Client: The target is a response regulator receiver protein: MSAVLAQIYIIDDEASVCTAYARLIRSAKMHPQMFASVEDFLRSEFTDENACVISDIQMPGISGIELPALLLKAGHKLPVIFVTAHDTPEARELAQTAGGAAYFRKPVDSQALLDAIEWSLRGQRHS

The starting nanobody is: DVQLQASGGGSVQAGGSLRLSCVASQNLTWPNMMGWYRQVPGSQRERVALIKNDDAIYAGSVEGRFTISRDNAKNSIYLQMNNLKPEDSAVYYCRAMFADSYWGQGTQVTVSS

Co-folded model of the target and the binder:
């Protein structure tokens, strides 16, 4: 029986972006799950354990920037890595205030994304 | 627009020590991860050590011998390399990951038998 793989939740309304991230995550022997919106993710059954989120900031509906606060309010401690096609000083400040685990401009360097995921997962293993 | 300036490379005999330094042009305490990577000709860059806040991770090949540290007052990170081996010979690059990936200029480390 294999151990449970790390769960990496991908939130982006562009399906091709989700597919690209999922392919990368599988290559690193982690389990990706894809969502087109923050709302769809929040309605799903997700885990806090050995998990993190990669979220686009600008999407129809709930912005990815709101996700850390929504998770905290719901009692979840799930790290959120932000990605954005629109990197501005304002977006950087919003991401910092929201408490993102990392922040990247698209297209994201594959090694940087995997390093940020690994770091986020290590932070969860604090017990 | 982040500039990284690496230094401290050189030649040393096996068993020796070196300390690499990397100075950033601005404060990188959040949301960035910083670290050291190395590359030998013909190979891809290999992660050596990363630091975020006060926590660090290391490649297995250097664990116990290398220590990454940060001095926020000087916008700097360091790599203390002890008990150096010939296989540690490489060009060492510092990196910051904040919005984009920023690389310092390489500094050569050469460890002779």

Consultant: Everything said here about structures and binding outcomes is computed, not measured.

Client: Numbering each chain sequentially, the first variant changes the binder with Ile57→Leu in CDR2 and Arg95→Asp in CDR3. How does it fare?

Consultant: It is inferior by the score, so the starting design remains our reference. Leu57 keeps isoleucine's contacts with target Trp119 and Arg122, but Asp95 loses the salt bridge to target Asp109. Placing an acid near an acidic surface is the likelier cause.

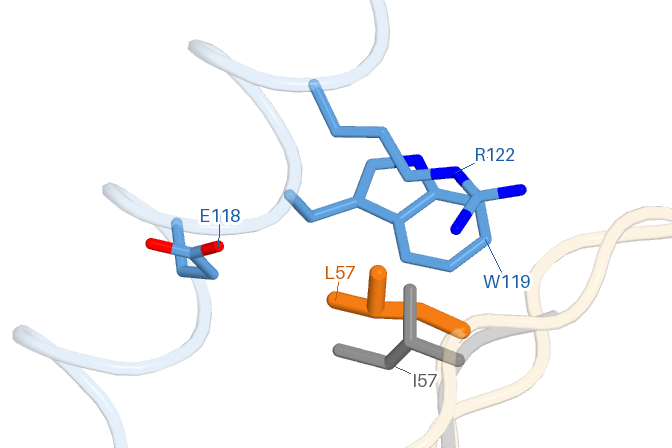
Ile57→Leu beside target Glu118, Trp119 and Arg122, with the old side chain gray, the new one orange and target residues blue. Each close-up shows one of several predicted models, with close polar atoms joined by dashes; a bond that most other predictions lack is treated as absent in the text.

Client: What about Ile51→Leu in CDR2 with Asp100→Gly in CDR3?

Consultant: The score is about level, and neither is kept. Position 51 hardly reaches the target. Gly100 gives up a salt bridge to target Arg105, but binder Tyr102 gains a hydrogen bond to that arginine, perhaps compensating.

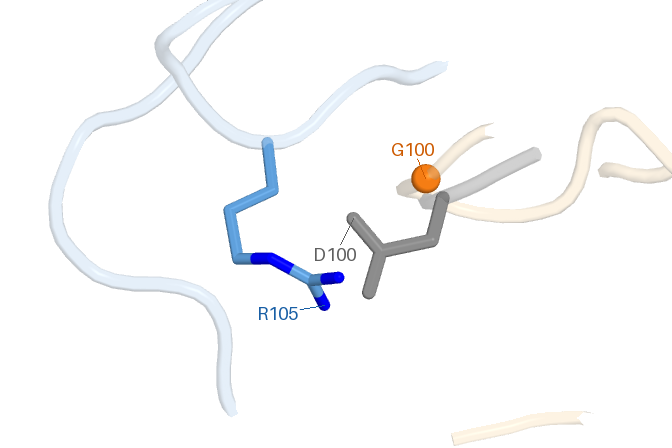
Asp100→Gly beside target Arg105.

Client: And Arg95→Trp, Met97→Asp and Tyr102→Asp, all in CDR3?

Consultant: That variant is inferior by the score. It has no reliable predicted placement, so its contacts are unknown. In the reference, Arg95 pairs with target Asp109 and Met97 touches target Ala112; a more acidic loop plausibly suits that patch poorly.

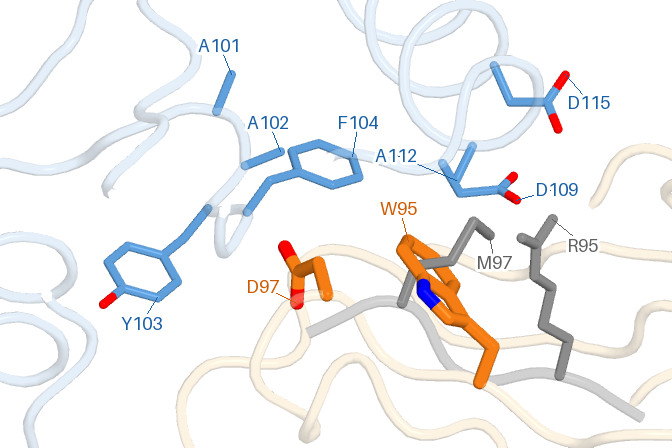
Arg95→Trp and Met97→Asp near target Phe104, Asp109, Ala112 and Asp115.

Client: What does Phe98→Tyr do alone in CDR3?

Consultant: It roughly ties with the reference, which stays. Either ring lies against target Arg92, so the hydroxyl appears to add little.

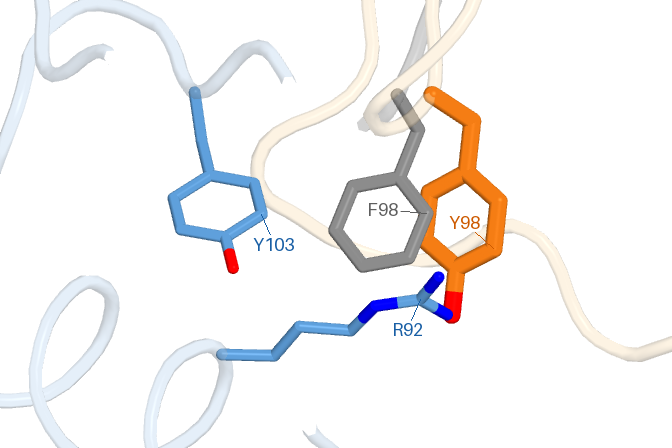
Phe98→Tyr beside target Arg92 and Tyr103.

Client: How about Met33→Asp in CDR1, with Asp55→Gly and Ile57→Val in CDR2?

Consultant: By the score, it is inferior. Met33 rests against target Asp115, Ala116 and Trp119, and binder Asp55 also meets that tryptophan. Neither replacement holds a contact, while Val57 keeps isoleucine's partners. Lost packing along this target helix probably explains the result.

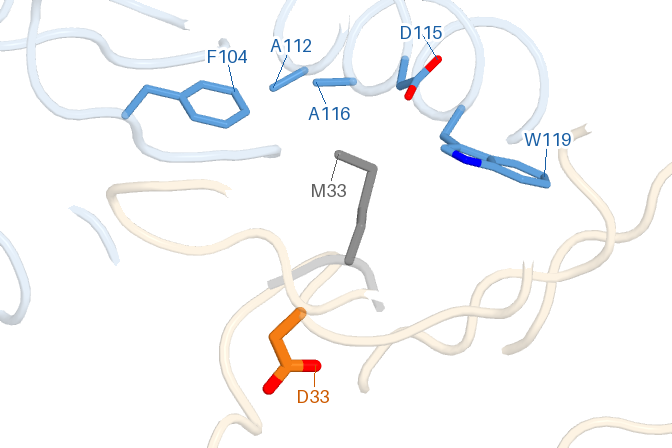
Met33→Asp near target Asp115, Ala116 and Trp119.

Client: And Met33→Phe by itself?

Consultant: This variant is superior by the score and becomes the reference. Phe33 retains target Ala116 and Trp119 as partners and trades Asp115 for Ala102. A rigid, nonpolar ring seems to fit this hydrophobic patch better than flexible methionine, even though binder Trp30 loses a hydrogen bond to the target backbone.

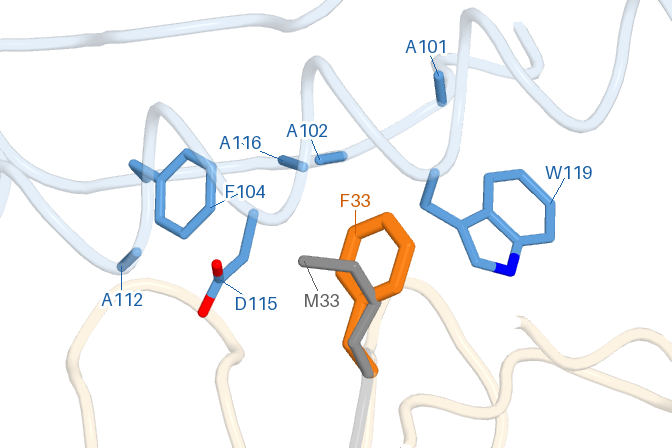
Met33→Phe among target Ala102, Asp115, Ala116 and Trp119.

Client: What happens with Phe33→Trp?

Consultant: Tryptophan is inferior by the score, so Phe33 stays. The larger ring keeps target Ala116 and reaches Phe104, but leaves Ala102 and Trp119. Binder Arg95 also loses a salt bridge to target Asp115. Despite new CDR2 contacts, the site appears to prefer the smaller ring.

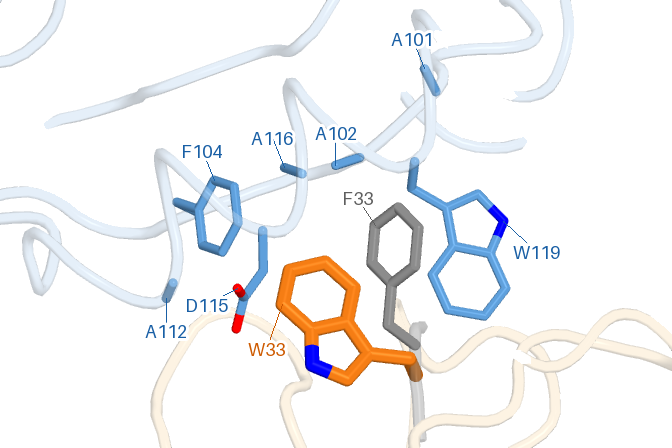
Phe33→Trp among target Ala102, Phe104, Ala116 and Trp119.

Client: Next come Lys52→Trp and Ile57→Tyr in CDR2, with Ala99→Thr in CDR3.

Consultant: Together they are far inferior by the score. Trp52 still meets target Trp119 but lacks lysine's hydrogen bond to the backbone of target Ala101, and Tyr57 loses target Glu118. Thr99 adds contacts with target Asp87 and Arg92. Two bulky rings may fit poorly around the target's tryptophan, though no change is isolated.

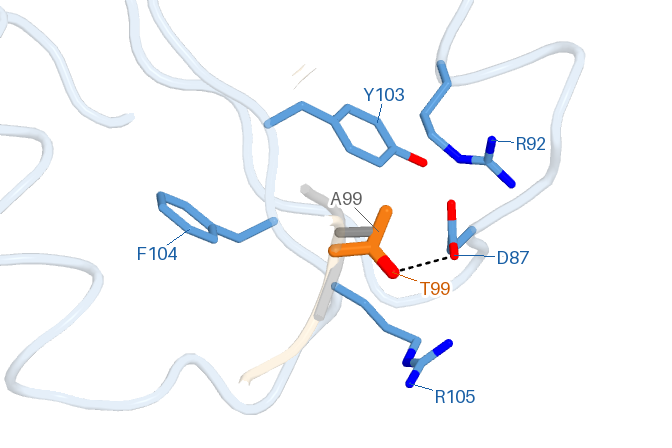
Ala99→Thr near target Asp87, Arg92, Tyr103 and Arg105.

Client: How does Phe98→Leu compare?

Consultant: It scores much the same and is not carried forward. Leucine leaves target Arg92 and only grazes Tyr103 and Phe104, suggesting that the ring's contact is dispensable.

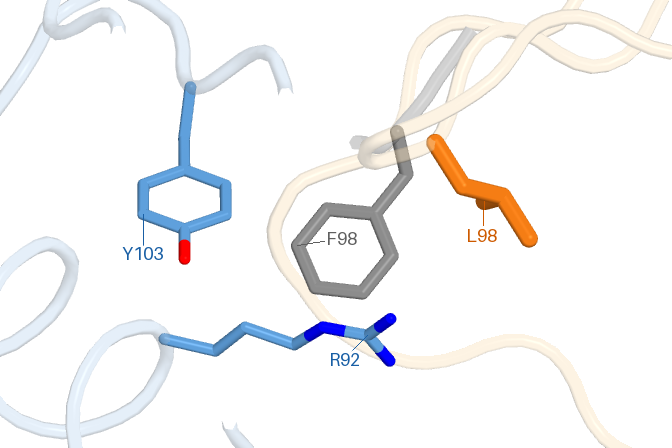
Phe98→Leu beside target Arg92 and Tyr103.

Client: What about Met97→Ile with Phe98→Ala?

Consultant: The pair is inferior by the score. Ile97 keeps target Ala112 and adds Phe104, while Ala98 gives up target Arg92. Elsewhere, binder Phe33 loses target Ala102 and Ala116, and binder Lys52 loses its hydrogen bond. Those indirect losses may outweigh the local gain.

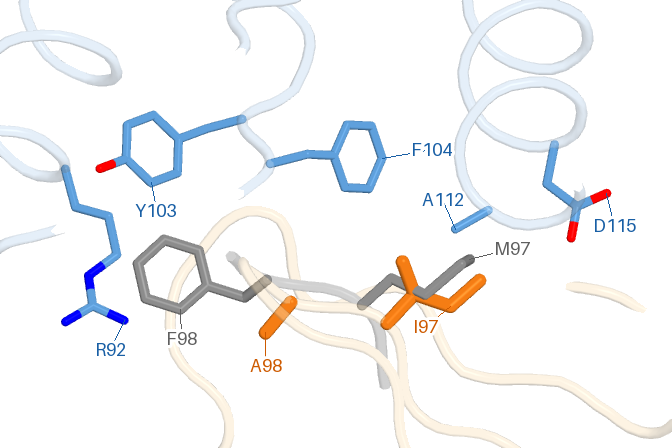
Met97→Ile and Phe98→Ala near target Arg92, Phe104 and Ala112.

Client: And Phe33→Met, Lys52→His and Ile57→Glu?

Consultant: By the score, this variant is far inferior. Met33 loses target Ala102, undoing the earlier improvement. Yet His52 preserves the hydrogen bond to target Ala101 and adds one to Trp119, while Glu57 forms a salt bridge with target Arg122. The contacts do not explain so large a drop.

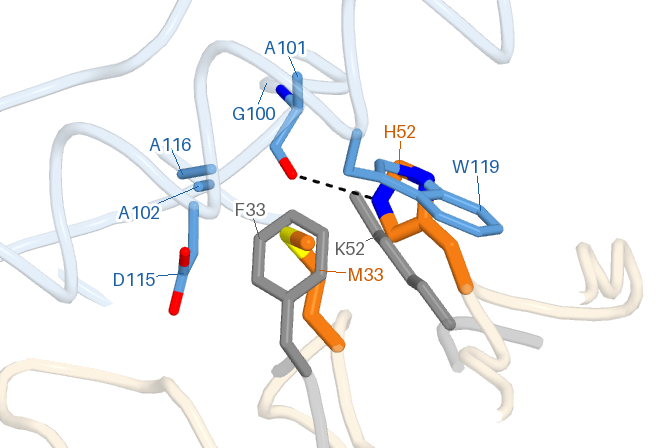
Phe33→Met and Lys52→His near target Ala101, Ala102, Ala116 and Trp119.

Client: What follows from Phe33→His and Arg95→Asn, with Leu50→Ile in CDR2?

Consultant: The result is far inferior by the score, and the binder has no dependable modelled position. The changes make the ring at 33 more polar, reshape a side chain touching target Asp115, and remove the charge paired with target Asp109 and Asp115. Any of these could contribute.

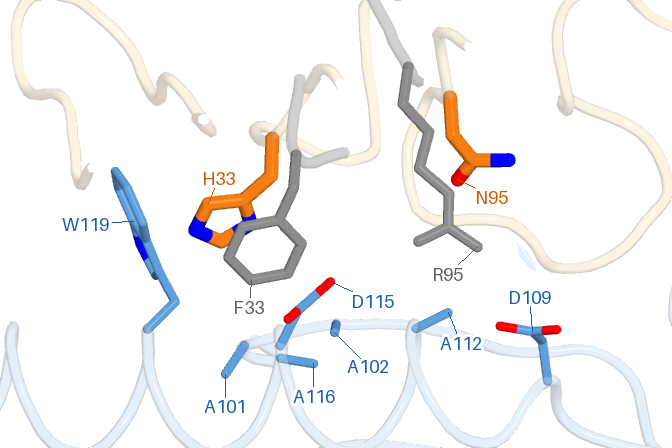
Phe33→His and Arg95→Asn near target Asp109, Asp115, Ala116 and Trp119.

Client: How about Asn53→Glu in CDR2, with Ile57→Met and Met97→Ile?

Consultant: That combination is superior by the score, and all three enter the reference. Position 53 holds no contact before or after. Met57 covers target Glu118, Trp119 and Arg122, as isoleucine does, while Ile97 adds target Phe104 to Ala112. Binder Leu50 regains target Trp119, and binder Asp55 pairs with target Arg122. Closer nonpolar packing may help, but the credit cannot be divided.

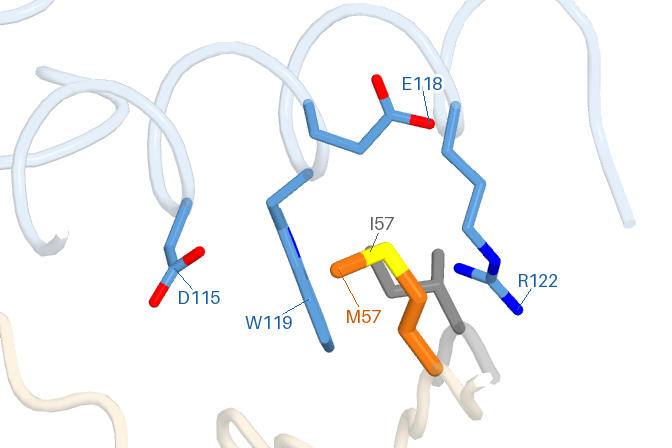
Ile57→Met beside target Glu118, Trp119 and Arg122.

Client: What do Leu50→Phe and Ala56→Leu do in CDR2?

Consultant: They make the design far inferior by the score. Phe50 keeps target Asp115 and Trp119, and position 56 remains marginal. However, binder Asp55 loses its salt bridge and Met57 loses target Glu118, so the added bulk may displace neighbors in the loop.

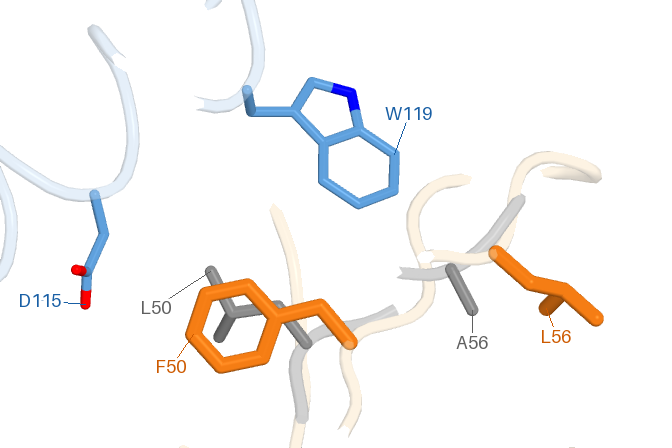
Leu50→Phe and Ala56→Leu near target Asp115 and Trp119.

Client: And Pro31→Asn in CDR1, with Ile51→Val and Ala99→Leu?

Consultant: This one is inferior by the score. Pro31 lies against target Ala102 and Tyr103, whereas Asn31 has no lasting contact. Val51 stays peripheral, and Leu99 reaches target Asp87 and Arg92. Losing proline's fit against the target strand may cost more than leucine adds.

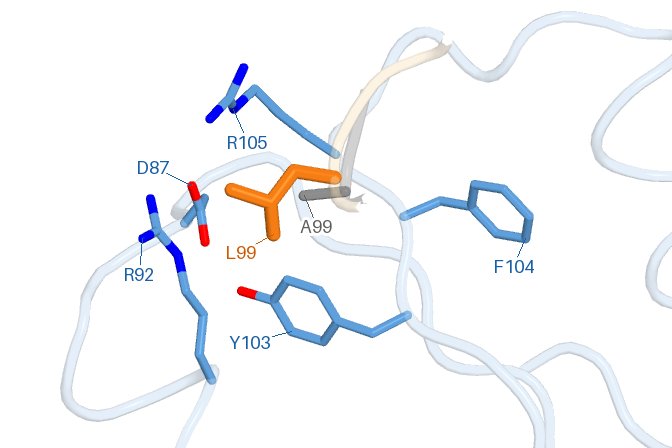
Ala99→Leu near target Asp87, Arg92, Tyr103 and Arg105.

Client: How do Phe33→Tyr, Leu50→Gly and Met57→Gln fare?

Consultant: They are far inferior to the reference by the score. Tyr33 hydrogen-bonds to the backbone of target Ala112 and Ala116 but leaves Ala102. Gly50 gives up packing against target Asp115 and Trp119, and Gln57 loses target Glu118. New hydrogen bonds apparently cannot replace that nonpolar cover.

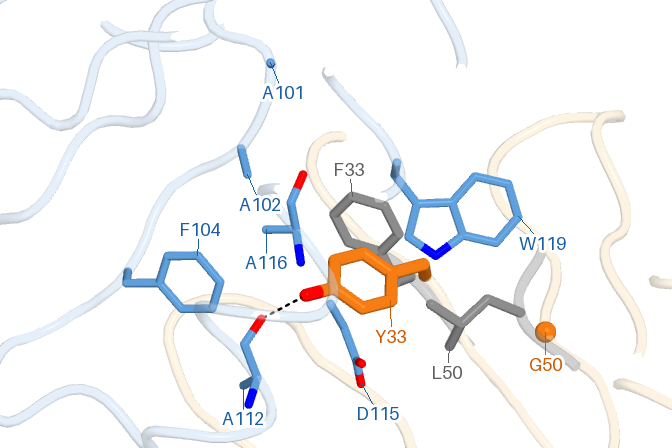
Phe33→Tyr and Leu50→Gly near target Ala112, Asp115, Ala116 and Trp119.

Client: What about Phe98→Ala with Ala99→Pro?

Consultant: Superior by the score, this variant becomes the reference. Ala98 trades target Arg92 for Phe104, while binder Trp30 and Pro31 take up the arginine. Pro99 keeps alanine's contact with target Tyr103 and its backbone hydrogen bond to Arg105. Proline may steady the loop, although the two changes are not separated here.

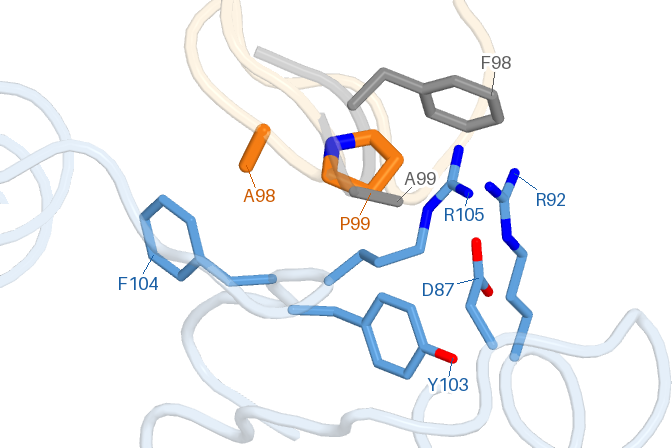
Phe98→Ala and Ala99→Pro near target Arg92, Tyr103, Phe104 and Arg105.

Client: And Phe33→His with Ile51→Met?

Consultant: The score rates it inferior, so the reference stands. His33 loses phenylalanine's contacts with target Ala116 and Trp119, while position 51 only brushes that tryptophan either way. Histidine is probably too polar for this patch.

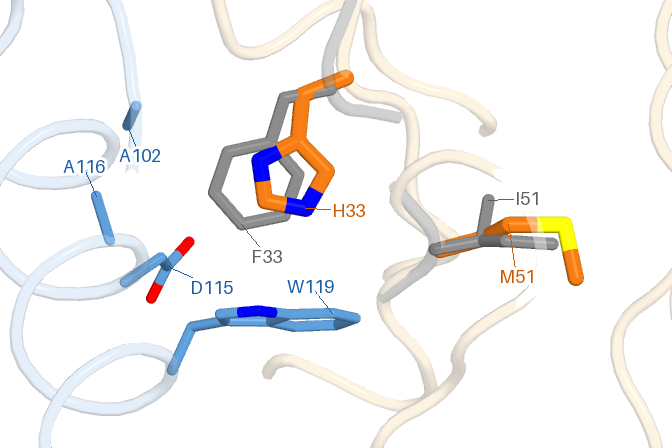
Phe33→His and Ile51→Met near target Ala102, Ala116 and Trp119.

Client: Which design is best overall?

Consultant: The one carrying Met33→Phe, Asn53→Glu, Ile57→Met, Met97→Ile, Phe98→Ala and Ala99→Pro. It is far superior to the start by the score, and its interface is predicted with confidence.

Its sequence is: DVQLQASGGGSVQAGGSLRLSCVASQNLTWPNFMGWYRQVPGSQRERVALIKEDDAMYAGSVEGRFTISRDNAKNSIYLQMNNLKPEDSAVYYCRAIAPDSYWGQGTQVTVSS

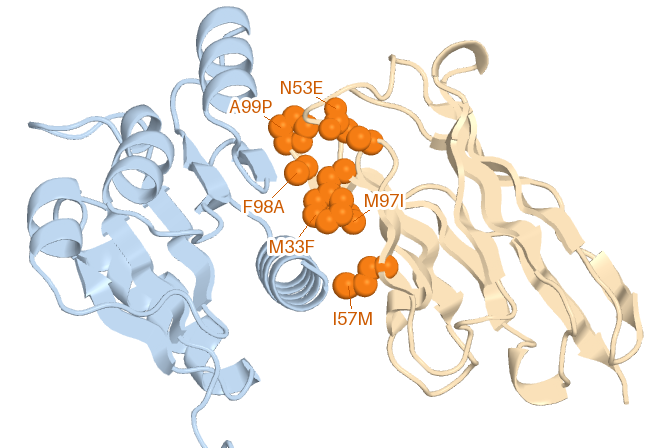
The final complex, with the target pale blue, the binder pale orange and side chains that differ from the start as orange spheres.

Client: So what does this target want from a binder?

Consultant: The predictions favor nonpolar cover for the target helix around Ala116 and Trp119. The clearest evidence is at binder position 33, where phenylalanine beats both methionine and tryptophan in single changes. Medium-sized Leu50 and Met57 complete that cover.

They also favor keeping the surrounding polar partners: binder Arg95 for target Asp109, binder Tyr37 and Arg47 for target Asp115, and binder Lys52 for the backbone of target Ala101. Along the target strand from Tyr103 to Arg105, the preferred binder offers Trp30, Pro31 and a compact Ile97, Ala98 and Pro99. Position 98 needs no ring.

The predictions disfavor polar residues at 33, loss of the positive charge at 95, glycine at 50 and added bulk in CDR2, though these lessons come from combined changes and are less certain.